Side Chains at the Interface of a Minibinder and a Bacterial Methyltransferase

The target is a bacterial methyltransferase: MIPEENFNIKKYDSQKPQAFYCHPHGELWIGDSIQWLKNLASESVDLVFADPPYNIKKAAWDNFASQADYVNWSLTWIKEVSRILKSTGSLYICGFSEILADIKLPALKFFSGCRWLIWHYKNKANLSNDWGRSHESILHFRKTNNFYFNPDNIRIPYGEHTLKYPQHPQAKTSQYGNNGKNDRRIWRPHPQGAKPRDVIEIPTICNGMDEKTKHPTQKPEELVRKFILSSSSRGDLVLDPFFGSGTTLVVAEQLGRRWLGCEIIPEYAVWAVERIKSVKYMSDEEWFWCDRKNEERRKKFR

The starting design is a minibinder of 81 residues: MTQAEANVFNLYLIGFVRIYFRGEDFDTDEFLDRFRERANRSTKSLMDVLDDLARDYLPGQGVDADEFMRAFRKAYRHFRS

In silico complex, binder last:
């Protein structure tokens, strides 16, 4: 008889985390994310990106107890994220606005602030008997007021007017550094583009894209890259406690960040490993210009 | 093989089988249950247990056992590399 300790498939309790994949730049774990987070050191992580399971539609039919349980469950792992983040760290949480509205205020107890971001898309069918959905929300929590943020590699294209008529002092008077030199100062657009906005327009993943998996909830790499580029530097530690198809970890690897992730479904973890092993490496600026080309192409199609 | 190595093999197999048979009329839970039963009774490596099961069971399900094992060995070797 082979002892059960040599083979333990029926003992794979999804609650107990198991190290699944070790890589020079990171690790993937399979198991319960909350238990996994509790084992991580305080103030060790630079950035967390989370796309937790969506369960609100079932909770809406089972009213207050189920909704309250979801919020309480969410606050448990969000509290652990706040603990593991460095003082310069950020947490991004994805979800529908209906879900995130109930989480935002109570989660602010663990963070110094939060910005509400919108991922807007036009290419999703709207067959519901309700307003058609054309966006998802992302909450950007910052652990302290001294959080890291670098907008330069996520700047957006200027409008035609800005490029045709570069801003002059008379058009932007509140930004004068020295009023006595207004007449000789020439305002020039930043070479990488305009400051990023809180509504981010990127289409959902379509067939034919190399990154496409069969998971309909997969976030675009281009979208996730904006958060990793702006909220971390090369060599920083990026964490996803609900990594799903692996997009956060793939993008972290593309950008030369270190990464850690946890997922309860082994199928998704297997897929994520294959994606990580086939990553294309480029610098932050090279990825920025690659994404800029795609963004410019999309504008020409409008 | 260590318990940690066996755990990794088992998790990888679960994920691989679910991907390999995705969208097909195949009972992946039954296949994995049969693997567990054989592994509990055998002194062979887990890879050899899987090979034995695949050759005994998959043809009756209309699945090419040689192709399945070739795909799994290639994927697992890549995963461990």

The site includes target strands bearing Gln18, Phe20, Tyr21 and Ile30, a helical stretch from Pro266 to Lys277, and a loop running through Phe7 to Tyr12. The binder's first helix reaches all three regions, its second and third meet the loop, and its fourth lies near target Phe20 and Lys277. Every structure here is computed, and every verdict on binding is a prediction drawn from a modelled interface, with nothing measured. Each candidate is compared with the parent sequence, the best design so far.

Binder Thr28, in the second helix, has no lasting contact with the target. Might p.Thr28Asp be expected to bind more poorly?

Prediction: Yes, far poorer binding is expected. No reliable bound arrangement emerges, and the contacts do not explain why. The parent sequence stays.

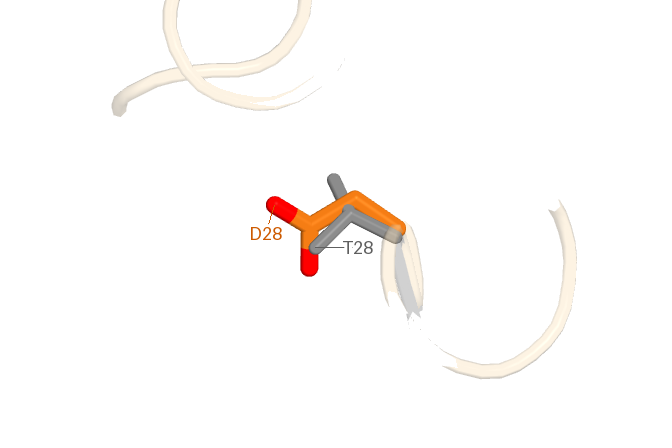
The substitution p.Thr28Asp is laid onto the parent pose, old side chain gray and new orange, with no target residue (otherwise blue) near enough to draw. The close-ups each come from a single predicted structure, whose polar contacts are dashed; some don't hold up in repeat predictions, and the text doesn't count them.

Binder Leu11, in the first helix, nestles among target Tyr12, Gln18, Phe20 and Ile30. Binder Phe79, in the fourth, rests against target Phe20, Tyr21 and Val273, with a backbone hydrogen bond to Lys277. Is p.Leu11Gly + p.Phe79Tyr worth synthesizing for tighter binding?

Prediction: No, it is predicted to bind far worse. Its placement is uncertain. Glycine removes a hydrophobic side chain and tends to loosen helices, while tyrosine brings a hydroxyl into nonpolar surroundings. Either could be responsible.

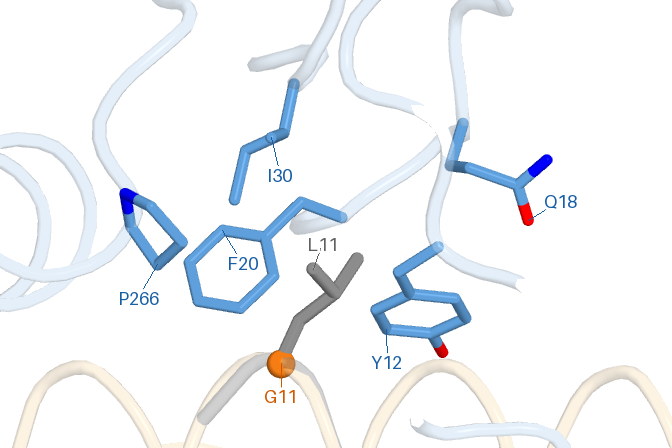
Here p.Leu11Gly is overlaid on the parent pose among target Tyr12, Gln18, Phe20, Ile30 and Pro266.

The binder's own Tyr12, in the first helix, lies against target Phe20 and Val270. Does p.Tyr12Phe strengthen the binder's hold?

Prediction: No, modelled binding gets much weaker. No dependable complex forms. Only the hydroxyl is removed, which suggests that it matters, although the parent's contacts show no hydrogen bond to account for this.

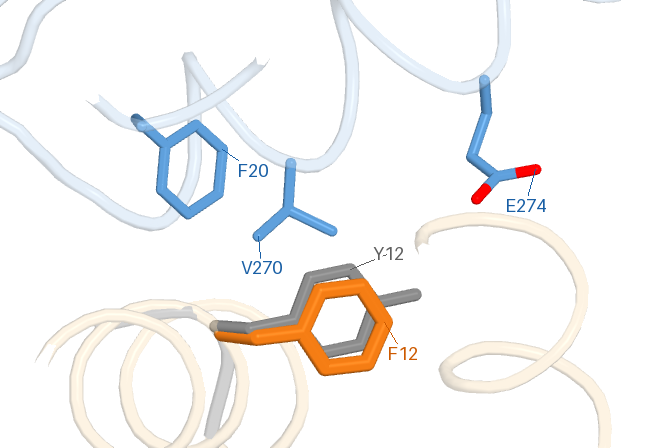
The parent pose carries p.Tyr12Phe beside target Phe20, Val270 and Glu274.

Binder Arg80, in the fourth helix, only grazes target Lys277. Can you tell whether p.Arg80Leu improves affinity?

Prediction: No, computed affinity drops sharply. The binder finds no settled position. So slight a contact explains little; perhaps a greasy side chain is ill suited to this spot on the binder itself.

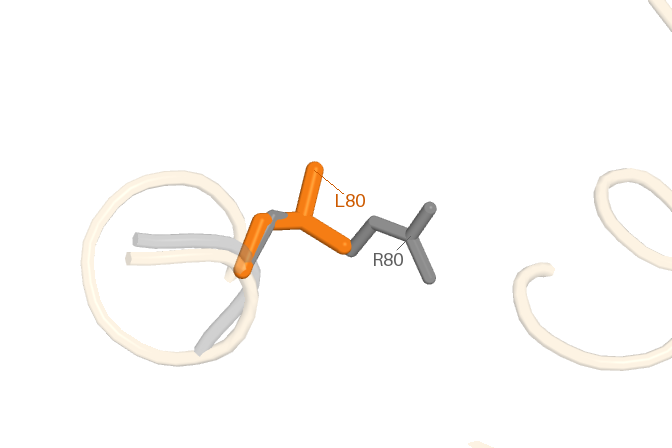
An overlay shows p.Arg80Leu on the parent pose, with no target residue close enough to draw.

Binder Arg22, in the loop after the first helix, touches target Lys214 and forms a salt bridge with Glu267. Is p.Arg22Glu a better binder, a worse one, or equivalent?

Prediction: A far worse binder is expected. It cannot be placed with confidence. Reversing the charge plausibly turns attraction to target Glu267 into repulsion.

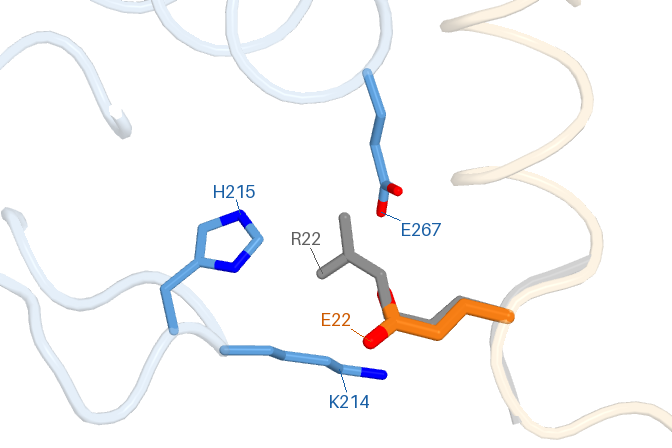
Target Lys214, His215 and Glu267 accompany p.Arg22Glu, laid onto the parent pose.

Now take that same arginine together with binder His78, which sits in the fourth helix, leans on target Lys277 and hydrogen bonds to it through the backbone. How does p.Arg22Leu + p.His78Tyr affect the thermodynamic favourability of binding?

Prediction: Computed favourability goes down steeply. There is no trustworthy complex to inspect. Like glutamate, leucine cannot keep the salt bridge, but the bulkier ring at binder position 78 may also contribute.

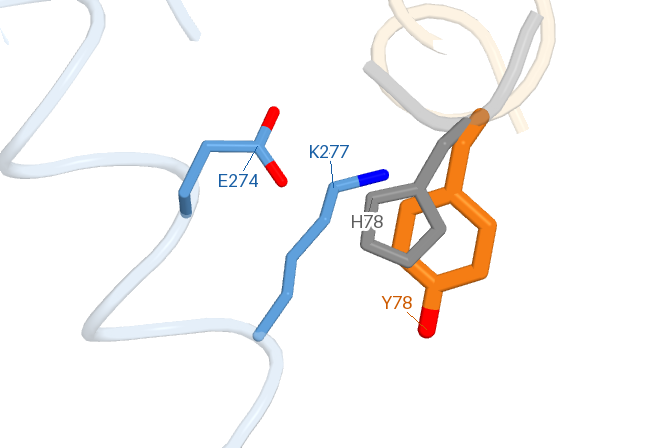
Superimposed on the parent pose, p.His78Tyr appears with target Glu274 and Lys277.

Binder Ile14, in the first helix, contacts target Ile9 and Pro266, while binder Arg36, in the second, lies along target Phe7 and Ile9. Might p.Ile14Pro + p.Arg36His bind more poorly?

Prediction: Yes, much poorer binding is expected. The bound geometry is unresolved. Proline lacks the backbone amide hydrogen that a helix relies on, making it a natural suspect, though this candidate cannot separate the substitutions.

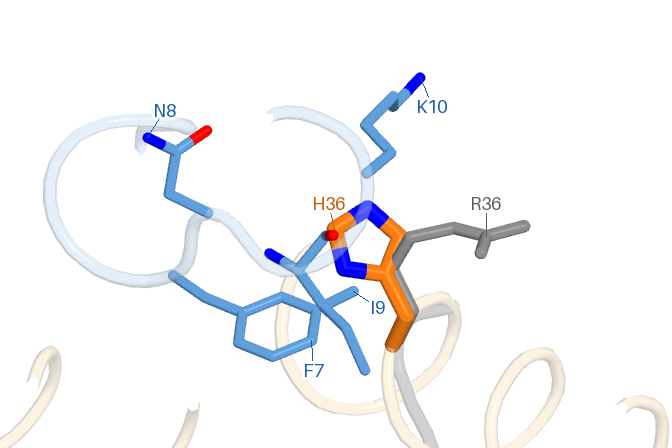
Here p.Arg36His is set on the parent pose near target Phe7, Asn8, Ile9 and Lys10.

Return to binder Phe79, against target Phe20, Tyr21 and Val273. Is p.Phe79Leu worth making if the goal is tighter binding?

Prediction: No, it is expected to bind far worse. No convincing placement results. Leucine is hydrophobic too, so the size and flat face of the ring probably matter beside these aromatic target residues.

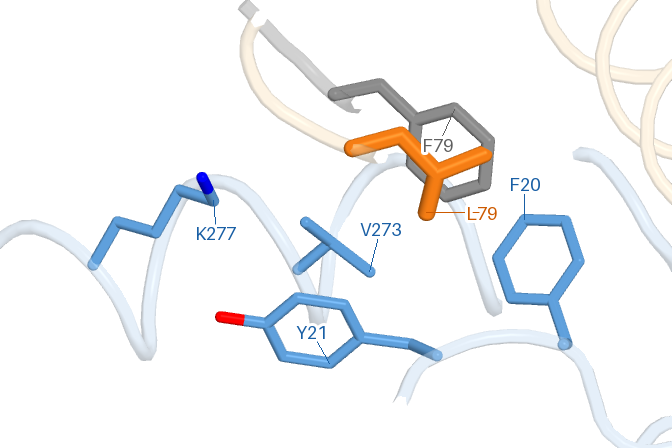
A close-up shows p.Phe79Leu with target Phe20, Tyr21, Val273 and Lys277.

Binder Ile19, late in the first helix, meets target Glu267, Val270 and Trp271. Does p.Ile19Val strengthen the hold on the target?

Prediction: No, predicted binding gets weaker. Valine still touches target Glu267 and Trp271, but loses Val270, and the binder shifts. With one carbon fewer, it apparently cannot fill the same space against the target helix.

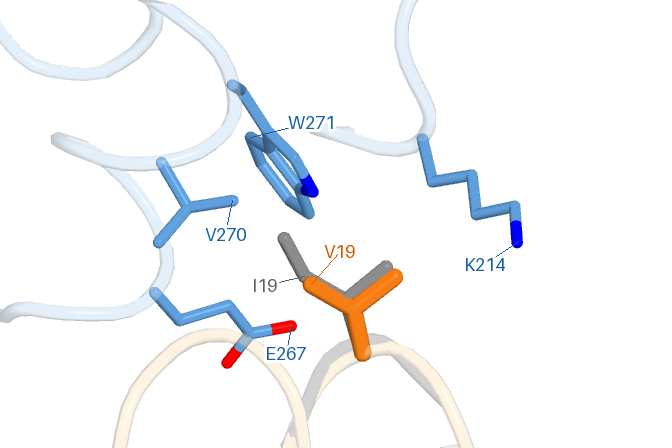
Target Lys214, Glu267, Val270 and Trp271 are drawn around p.Ile19Val.

Suppose binder Phe79, beside target Phe20, Tyr21 and Val273, keeps its ring and gains a hydroxyl. What does p.Phe79Tyr alone do to the favourability of binding?

Prediction: Modelled favourability falls a long way. The complex is poorly defined. The hydroxyl may crowd the patch or be buried without a partner. Together with the leucine result, this suggests a close fit for phenylalanine.

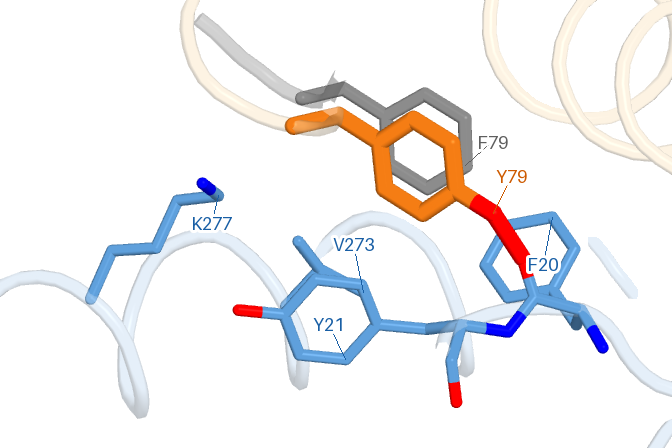
This view shows p.Phe79Tyr with target Phe20, Tyr21, Val273 and Lys277.

Ser81, at the binder's C terminus, hydrogen bonds to target Lys277 through both backbone and side chain. How would you rate p.Ser81Tyr: better, worse or equivalent?

Prediction: Far worse in the model. No clear binding position is found. Tyrosine holds its hydroxyl much farther from the backbone and probably cannot reproduce serine's short reach to the lysine.

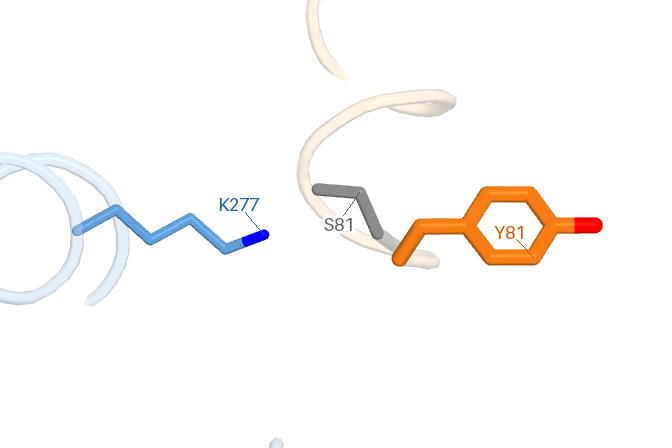
On the parent pose, p.Ser81Tyr is shown beside target Lys277.

Binder Val8, in the first helix, just brushes target Ala19 and Phe20. Should we expect poorer binding from p.Val8Tyr?

Prediction: Yes, far poorer binding is predicted. The candidate docks in no reliable way. A light contact need not mean spare room, and a large ring here may push the helix off the target strand.

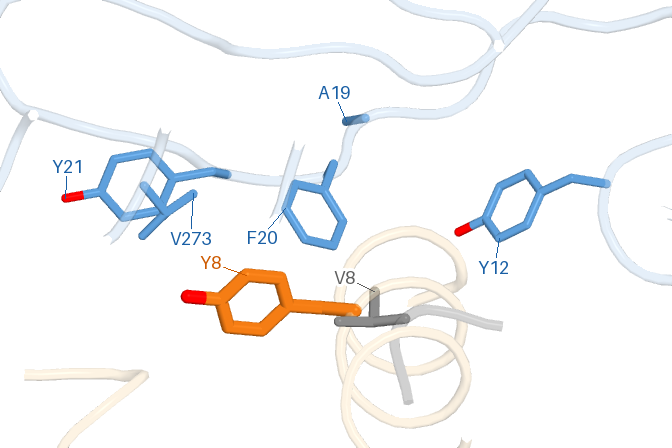
Target Tyr12, Ala19, Phe20, Tyr21 and Val273 frame p.Val8Tyr.

Recall binder Leu11, among target Tyr12, Gln18, Phe20 and Ile30. Is p.Leu11Met worth synthesizing?

Prediction: No, it is predicted to bind far worse. Its position on the target is uncertain. Flexible, unbranched methionine may fit this hollow less snugly than leucine. The parent sequence is still the starting design.

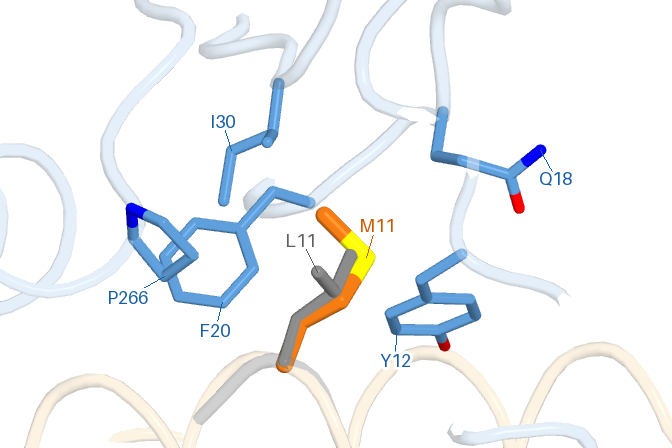
An overlay on the parent pose places p.Leu11Met among target Tyr12, Gln18, Phe20, Ile30 and Pro266.

Consider binder Leu11 in that hollow together with binder Arg36, against target Phe7 and Ile9. Does p.Leu11Met + p.Arg36His strengthen the binder's hold?

Prediction: Yes, modelled binding is much stronger, and this candidate becomes the parent sequence. Binder Met11 keeps leucine's partners and adds target Pro266, while His36 rests on target Ile9 and Lys11. Elsewhere, binder Gln3 meets target Asn8, and binder Asn10 hydrogen bonds to the backbone of target Lys10. The salt bridge to target Glu267 passes from binder Arg22 to Arg18. Binder Asn7 loses its packing against target Tyr12 and its hydrogen bond to Gln18.

Since methionine alone does badly, histidine makes the difference. A compact, mostly neutral ring plausibly suits the lysine-bearing target loop better than a long, positive arginine.

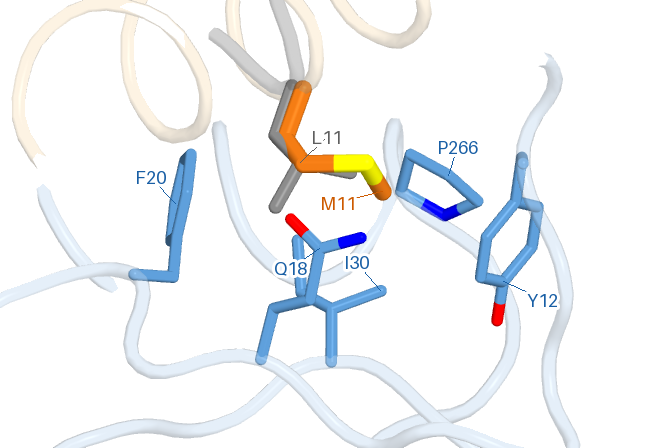
The close-up shows p.Leu11Met with target Tyr12, Gln18, Phe20, Ile30 and Pro266.

Binder Met11 now touches target Tyr12, Gln18, Phe20, Ile30 and Pro266. Could you say whether p.Met11Leu improves affinity?

Prediction: Yes, predicted affinity improves, and this becomes the parent sequence, with His36 retained. Leucine gives up target Pro266 but keeps the other partners, and binder Gln3 no longer packs against target Asn8. Leucine thus beats methionine with either residue at position 36, suggesting that shape matters more here than reach.

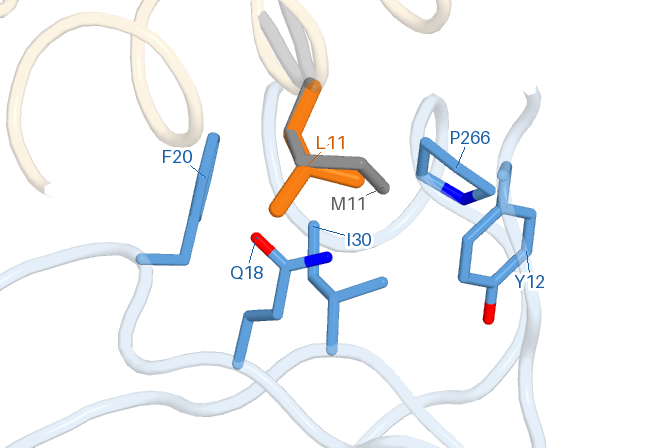
Target Tyr12, Gln18, Phe20, Ile30 and Pro266 surround p.Met11Leu.

In this parent, binder Tyr12 still lies against target Phe20 and Val270. Is p.Tyr12Met better, worse or equivalent?

Prediction: A worse binder is expected, so tyrosine stays. Methionine touches the same residues, leaving the loss unexplained by contacts alone. As phenylalanine also does poorly, the position may need both ring and hydroxyl.

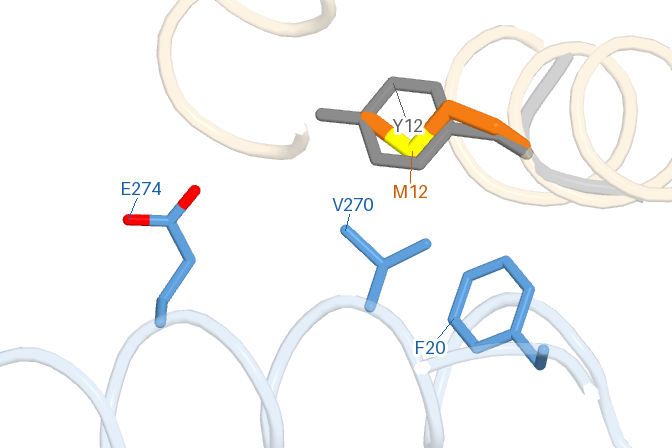
Here p.Tyr12Met appears with target Phe20, Val270 and Glu274.

The best design overall differs from the start only by p.Arg36His: MTQAEANVFNLYLIGFVRIYFRGEDFDTDEFLDRFHERANRSTKSLMDVLDDLARDYLPGQGVDADEFMRAFRKAYRHFRS

It is predicted to bind far better than the starting design, with a confidently modelled interface. Binder His36 rests on target Ile9 and Lys11, binder Asp33 forms a salt bridge with that lysine, and binder Asn40 hydrogen bonds to the backbone of target Ile9. Because histidine helps on its own, proline is the likely cause of the loss with p.Ile14Pro + p.Arg36His.

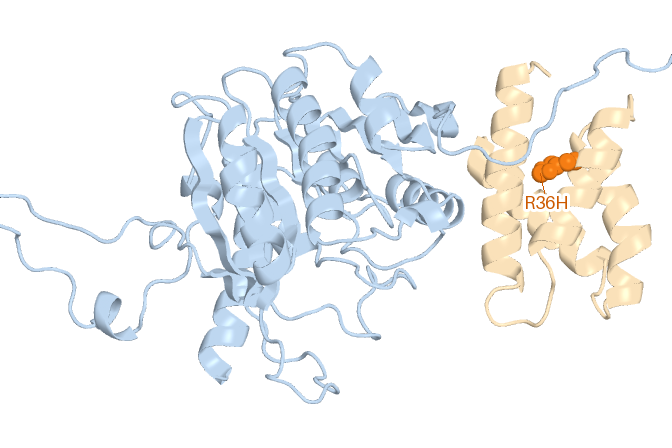
The whole final complex shows the target in pale blue and the binder in pale orange, with binder His36 as orange spheres.

What, then, does this target want from a binder? Around target Phe20, the predictions favor closely fitted binder side chains: leucine at 11, tyrosine at 12, phenylalanine at 79 and something small, such as valine, at 8. Along the target helix they favor isoleucine at binder positions 14 and 19, arginines at 18 and 22 near target Glu267 and Trp271, and His78 and a short, polar Ser81 beside target Lys277. Facing the target loop, they favor histidine over arginine at 36.

They weigh against proline in the binder's first helix, negative charge at 22, extra bulk at 8 or 81, and even the conservative swaps tried at 11, 12, 19 and 79. They also disfavor aspartate at 28 and leucine at 80, so a position with little or no target contact is not necessarily free to change.